Designing a minibinder against a CarD family regulator

The target is a CarD family transcriptional regulator from Clostridia, possibly a single domain of it: MFKQGDRISYPMHGAGYIETIEEKCFLNQKKSYYVLKFLEGNIRVNVPVEGAEKAGLRRIISRDEYNRVMETFKDFSDVDESSNWNRRNRENLEKMKSGNVFELAAVIKSLLKRETSKNLSSSDKKMLGTSMQILVSELALASNKKDEEVKKIITQML

The starting design is a 74-residue minibinder: MKYKVFITIEKEKEDDNNFYTFYIVIVKVDDDGDEDIDRFIDAEAKNYEEAKKILKFIYDEIEFIKDKEKEEEQ

Co-folded model of the target and the binder:
Amino acid sequence: MFKQGDRISYPMHGAGYIETIEEKCFLNQKKSYYVLKFLEGNIRVNVPVEGAEKAGLRRIISRDEYNRVMETFKDFSDVDESSNWNRRNRENLEKMKSGNVFELAAVIKSLLKRETSKNLSSSDKKMLGTSMQILVSELALASNKKDEEVKKIITQML
Amino acid sequence: MKYKVFITIEKEKEDDNNFYTFYIVIVKVDDDGDEDIDRFIDAEAKNYEEAKKILKFIYDEIEFIKDKEKEEEQ
């Protein structure tokens, strides 16, 4: 169970918070909803309280987990440089959907390393931008830093 | 499991700006045809640049739904 003000992560969209919990009636069904607010823009996502965790809603990572994620960016030697774009793309997409910050970091590391020696495709550039925005939003919230500061730290580690 | 997505976008001109209101209802439909709310999204944009960001958010939601349908059919 989450409560108003809890800082959360939602799959594929990054970090936000529970603005309120409201009862709403849709399809003649009265249910309680978490009203999620993301830091970017005026977007509210209303998720049924029942099944919210199964849908991937979780609390943001701890400061210790933040530190561990940032440590993974100090070493790019663990990046798998597979030559098959379709395999890489599929594997990266699966990692992004996992909701796991370490998996997401691996996607970013792979794409950043490739960018240093090659031009990224349009699809790769979009994937890097999306994955970076998702991860940075959670890292920034977990460390009480601005998104720009976290993104700068990550890109300087390359 | 199948999903229905209902999208309503309302545009209103206020002074020098366009104001956009978005309502997105995502409904789960099980194999028996029973419907249940997956989630509901509401958003506001004061200008075109904010509206583009909301459209990207909606696009990502639709792509995520397509992947969920594919997994549940296997």

All structures and binding effects described here are computed, not measured.

The binder's third strand pairs with the target's backbone along N42 to N46, and its side chains reach a hydrophobic patch formed by target F26, L27 and Y33. Alongside, the binder's helix rests against target M12, H13, I43 and V45. Each trial mutates the working design, the best binder so far, and its mutations are kept only if the prediction improves.

Trial 1. R39Y+K68V+E72L changes a third-strand arginine that grazes target Y10 and V45 to P48, plus two helix residues without lasting contacts. The set is predicted to be neutral. Binder Y39 settles against target V47 and V68 brushes target K97, apparently adding little.

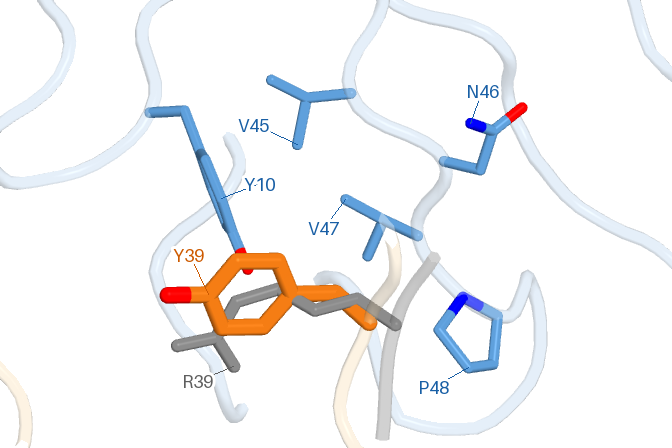
R39Y, with the old side chain gray, the new one orange, and target Y10 and V45 to P48 blue. In every panel, a dashed line is a polar contact in that particular model; the text counts only contacts that most of the models share.

Trial 2. D38E+F40W+I41W+I54V alters three strand residues and one in the helix. D38 skims target P48, F40 meets target F26 and N46, and the isoleucines touch target V45 and I43, respectively. Predicted binding is far weaker. No reliable pose emerges, perhaps because two tryptophans crowd the paired strands.

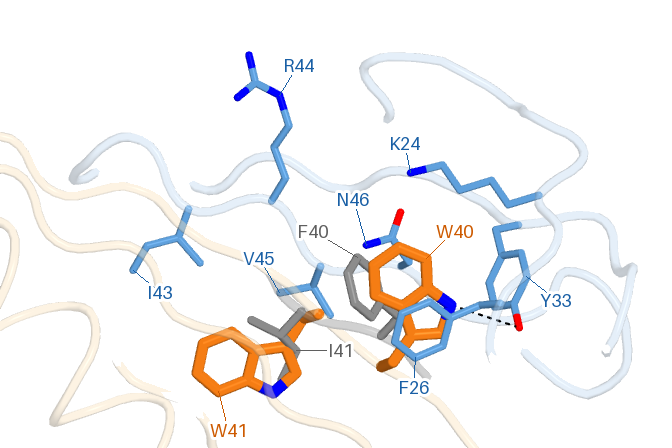
F40W+I41W among target K24, F26, Y33 and I43 to N46.

Trial 3. In I37Q+I41W+D42N+K53N, I37 starts on the hydrophobic patch, I41 on target V45, D42 in a salt bridge with target R44, and K53 near target E40. The calculation strongly disfavors the set. The binder again cannot be placed with confidence. I41W, shared with trial 2, is a suspect, but so is putting polar glutamine on the patch.

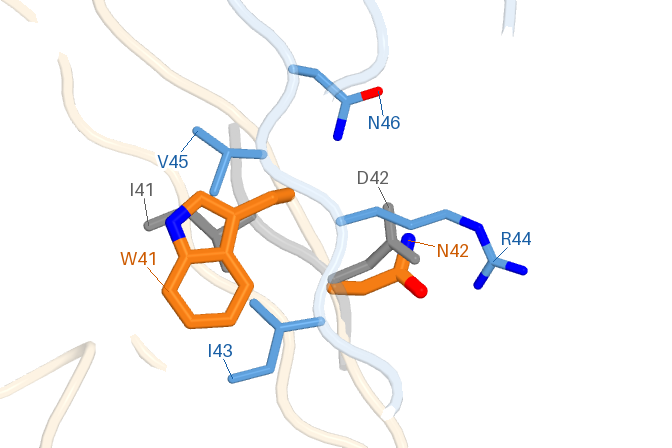
D42N+I41W, laid onto the earlier pose, beside target I43 to N46.

Trial 4. K56M+E61G changes the helix, where K56 has no stable partner and E61 lies against target H13 and hydrogen-bonds to it. The modelled interaction gets weaker. Glycine loses both H13 contacts and may also loosen the helix.

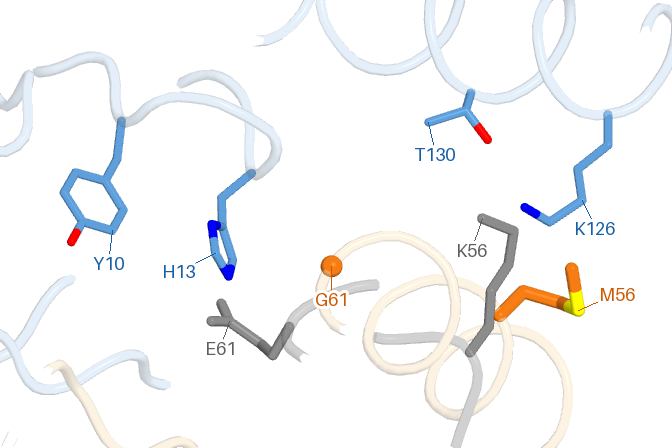
E61G+K56M with target Y10, H13, K126 and T130.

Trial 5. E44D+E61W replaces the strand residue whose backbone pairs with target N42, and the partner of target H13. This is predicted to be highly deleterious. D44 only grazes N42 and W61 finds no lasting contact, so two anchors probably give way together.

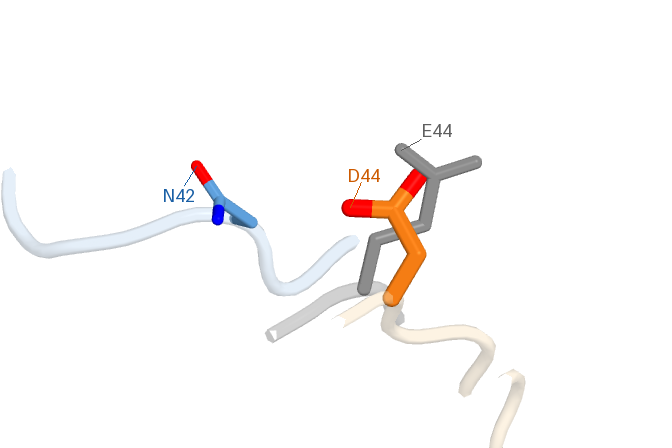
E44D next to target N42.

Trial 6. I37V+R39Y+D42T changes three strand residues: I37 on the hydrophobic patch, the loosely engaged R39, and D42, which bonds to target R44 and N46. Predicted binding is stronger, and this becomes the working design. V37 keeps the patch and adds a backbone hydrogen bond to target K31, Y39 leans on target H13, and T42 retains only the backbone pairing with R44. Tyrosine and threonine suit strands, which may help, though no single mutation can be credited.

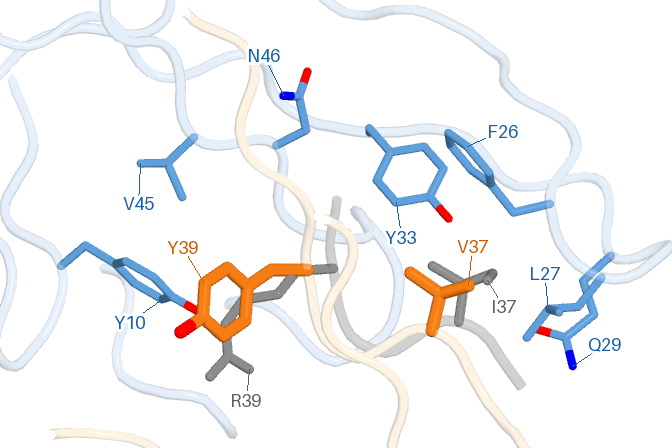
I37V+R39Y with target Y10, F26, L27, Y33 and V45.

Trial 7. E71V+E72L removes two charges at the helix end, where only E71 has a partner, forming a salt bridge with target K97. Predicted binding is essentially unchanged. V71 lightly touches target E94 and K97, suggesting that the bridge is dispensable.

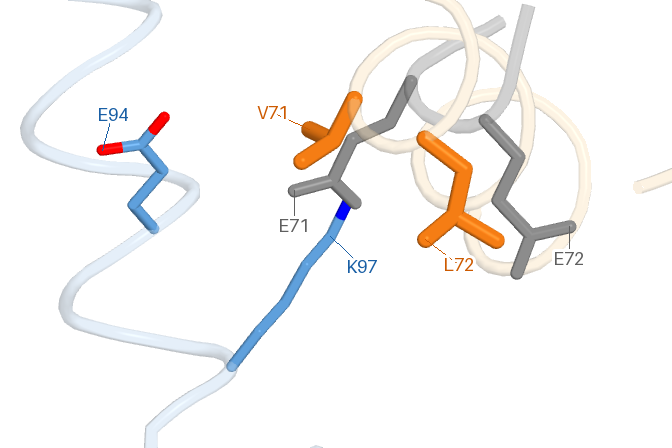
E71V+E72L near target E94 and K97.

Trial 8. Y20L+F64M swaps a second-strand tyrosine without steady target contacts and a helix phenylalanine resting on target M12. The pair is predicted to be beneficial and is carried forward. M64 still meets M12, and L20 stays unengaged. Flexible methionine may fit better, but the contacts do not explain the gain.

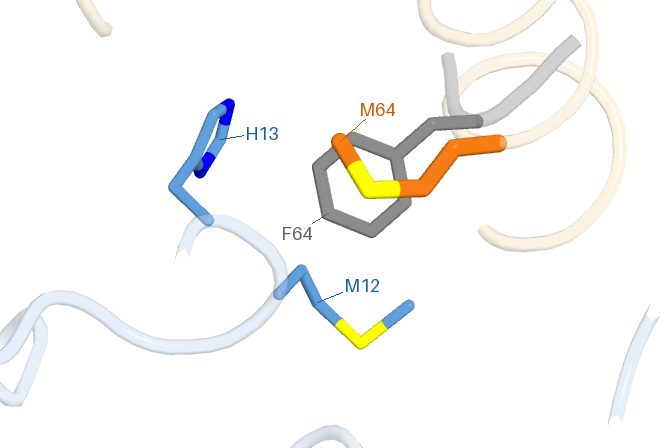
F64M beside target M12 and H13.

Trial 9. D36N+F40D changes the salt-bridge partner of target K31 and the ring nestled among target K24, F26, Y33 and N46. The modelled interaction gets much weaker. The binder shifts: D40 takes over the K31 bridge, T42 now pairs with target N46, and V37 leaves target F26 and Y33. A small, charged residue probably substitutes poorly for a ring on this aromatic surface.

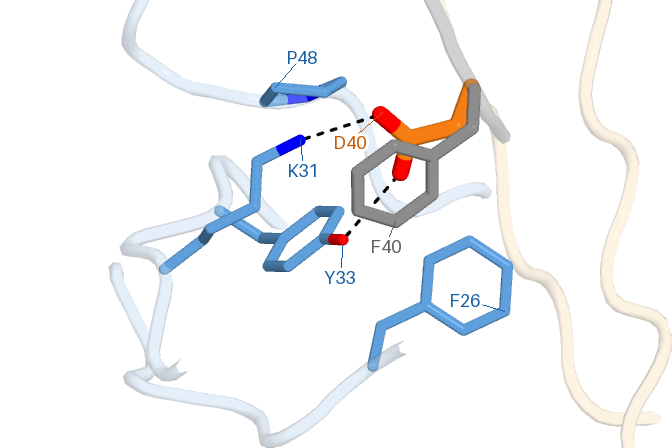
F40D with target F26, K31, Y33 and P48, the old binder laid onto the new pose.

Trial 10. Y39W+E44V+E50I replaces the tyrosine on target H13, the backbone partner of target N42, and a helix glutamate that skims N42. The combination is predicted to be very damaging. W39 leaves H13, and V44 and I50 only brush N42. Tryptophan may be too bulky here, though the lost backbone bond could also matter.

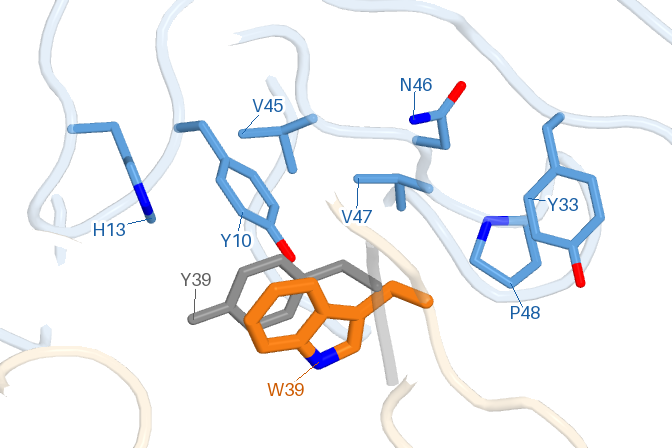
Y39W among target Y10, H13, Y33 and V45 to P48.

Trial 11. T42D+E44K alters two residues paired through their backbones with target R44 and N42. The calculation finds little difference. D42 regains its salt bridge to R44, and K44 keeps a backbone hydrogen bond to N42. The backbone seems to matter more than charge along this stretch.

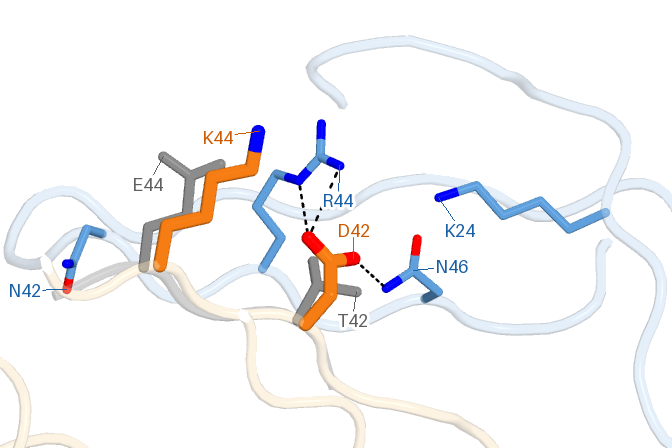
T42D+E44K with target K24, N42, R44 and N46.

Trial 12. Y39R+E61D changes two residues that both touch target H13. Predicted binding is weaker. R39 moves to target V47, while D61 keeps its H13 contacts. Either the missing ring or the shorter acid could be responsible.

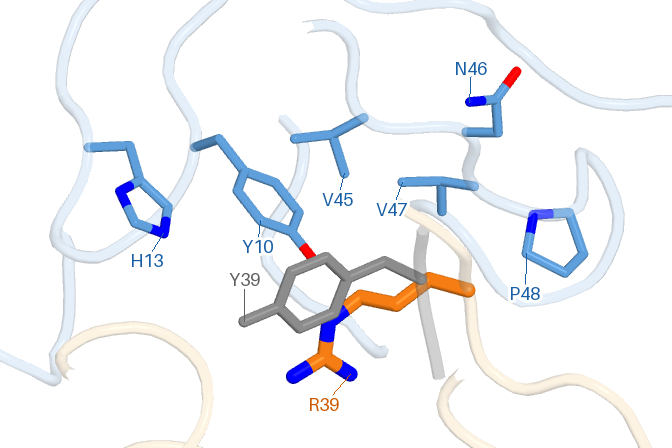
Y39R near target Y10, H13 and V45 to P48.

Trial 13. E35M+E44Q mutates opposite ends of the third strand, which make backbone hydrogen bonds to target Q29 and N42. The pair is predicted to be tolerated, without gain. M35 keeps its bond while Q44 loosens, so losing the N42 bond is apparently not always costly.

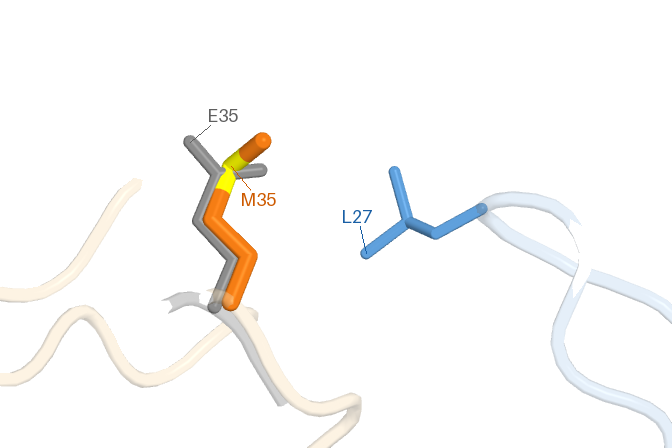
E35M beside target L27.

Trial 14. In V25H+E35D+I41L+A43G, V25 starts on target F26, E35 bonds to target Q29, I41 skims the paired strand, and A43 rests on target I43. The set is heavily disfavored by the calculation. There is no dependable pose to inspect, but aspartate and glycine are poor strand formers and may undermine the pairing edge.

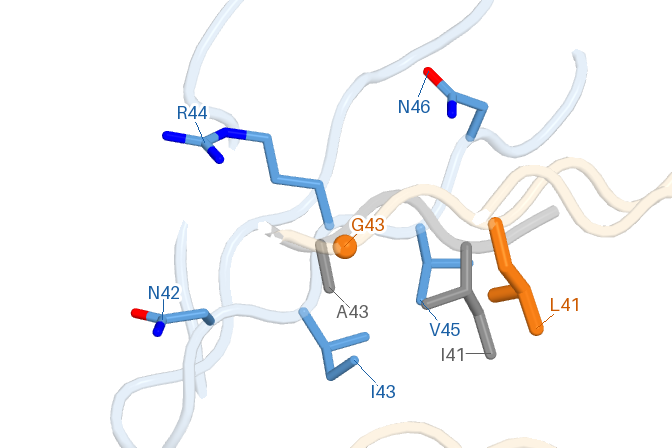
I41L+A43G opposite target N42 to N46.

Trial 15. T42V+E61T changes the backbone partner of target R44 and the glutamate on target H13. The modelled interaction weakens. V42 preserves the pairing, whereas T61 loses H13, making position 61 the likelier cause.

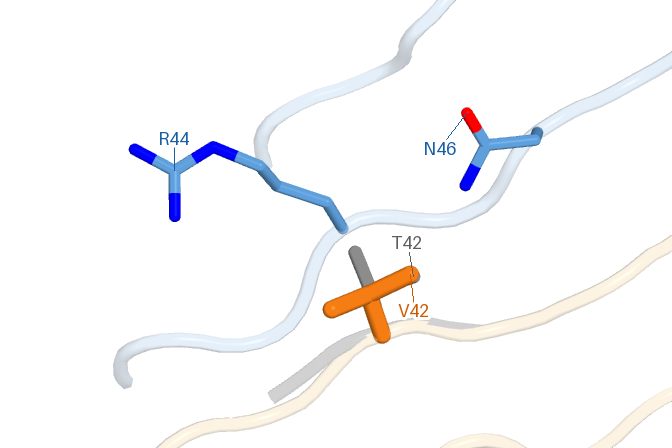
T42V with target R44 and N46.

Trial 16. Y39E+E44Q+E63L replaces residues that lie on target H13, pair with target N42 and graze target K126, respectively. Predicted binding is much weaker. E39 trades H13 for a hydrogen bond to target Y10, Q44 stays paired, and L63 makes no lasting contact. Since E44Q is tolerated in trial 13, suspicion falls on the acid at 39 or the leucine at 63.

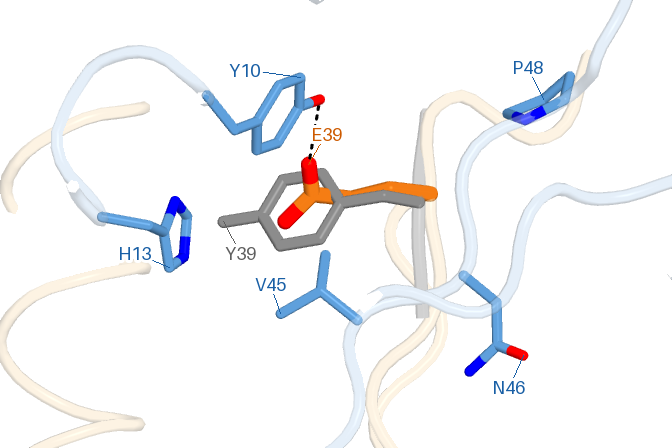
Y39E among target Y10, H13, V45, N46 and P48.

Trial 17. V27I+K53G enlarges a second-strand valine on target L27 and removes an unengaged helix lysine. The effect is predicted to be neutral. Binder I27 makes the same contact, so its extra carbon seems to offer little.

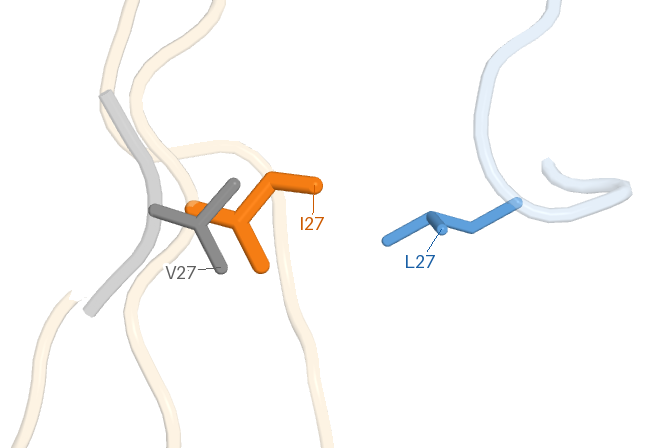
V27I against target L27.

Trial 18. V25M+T42S+E44L+E50T alters the valine on target F26, the backbone partners of target R44 and N42, and a helix residue near N42. The calculation disfavors it. M25 and S42 hold their contacts, but L44 loses its pairing and binder V37 slips off target F26. Several small losses may add up.

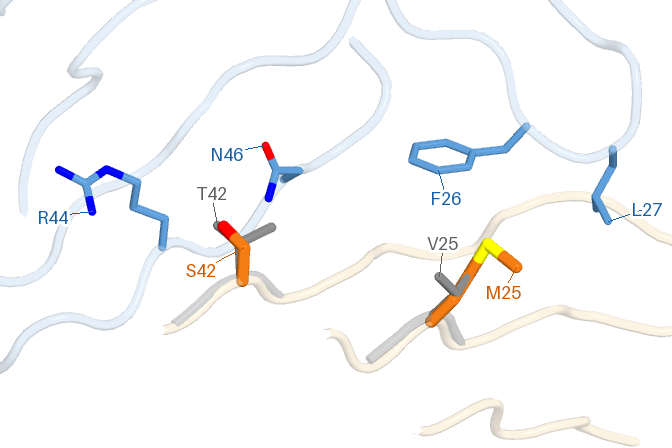
T42S+V25M with target F26, L27, R44 and N46.

Trial 19. D36V+F40Y+F57V+E71V spans strand and helix. D36 bridges to target K31, F40 sits by target F26 and Y33, F57 touches target I43, and E71 bridges to target K97 while lying near the like-charged target E94. The set is predicted to be advantageous and is kept. V36 gives up its bridge, while Y40 and V57 preserve their contacts. V71 nestles against target L93 and E94 with a backbone hydrogen bond to target R90, and binder E72 picks up K97. Relieved repulsion and new packing may contribute. E71V brings no gain in trial 7, where E72 is also replaced, so any benefit probably depends on context.

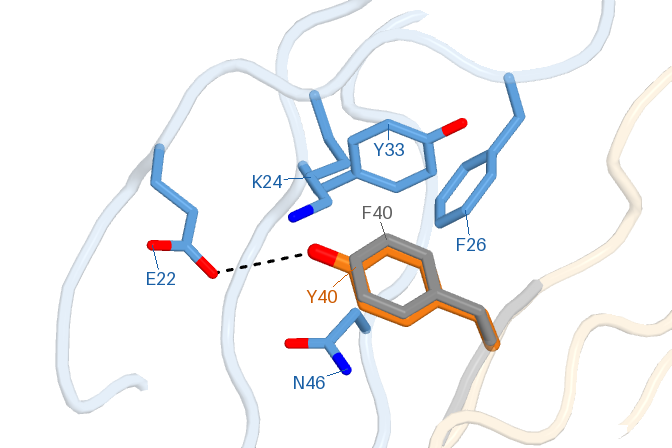
F40Y among target E22, K24, F26, Y33 and N46.

The best design overall combines trials 6, 8 and 19 as Y20L+D36V+I37V+R39Y+F40Y+D42T+F57V+F64M+E71V. Its predicted binding is far stronger than the starting design's, and its interface is modelled with confidence.

Its sequence is: MKYKVFITIEKEKEDDNNFLTFYIVIVKVDDDGDEVVDYYITAEAKNYEEAKKILKVIYDEIEMIKDKEKVEEQ

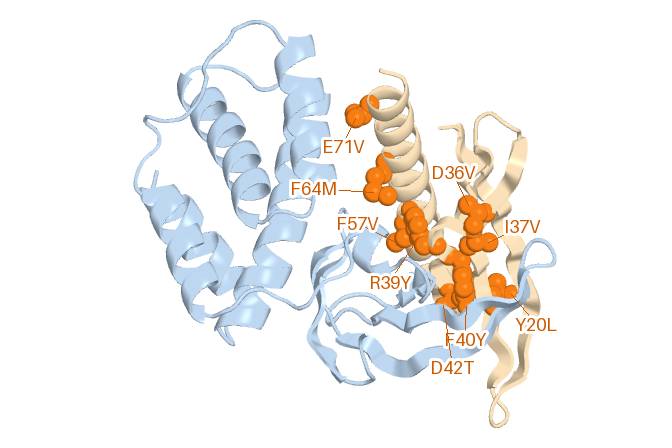
The final complex, with the target pale blue, the binder pale orange and the mutated side chains as orange spheres.

The predictions favor a binder that pairs positions 40, 42 and 44 with the backbone of target N46, R44 and N42. Position 42 accepts threonine or aspartate, and 44 accepts glutamate, lysine or glutamine. The patch around target F26, L27 and Y33 suits aliphatic residues at binder 25, 27 and 37 and phenylalanine or tyrosine at 40. Modest hydrophobic side chains at 41, 43 and 57 cover target I43.

Around target M12 and H13, the favored arrangement is binder tyrosine at 39, glutamate at 61 and methionine at 64. At the helix end, valine at 71 meets target L93 and glutamate at 72 meets target K97. Individual salt bridges appear negotiable. The calculations disfavor variants that replace binder E61, put tryptophan at 39 or 41, place an acid at 39 or 40, or bring glycine into the pairing strand, although each of these appears only alongside other mutations.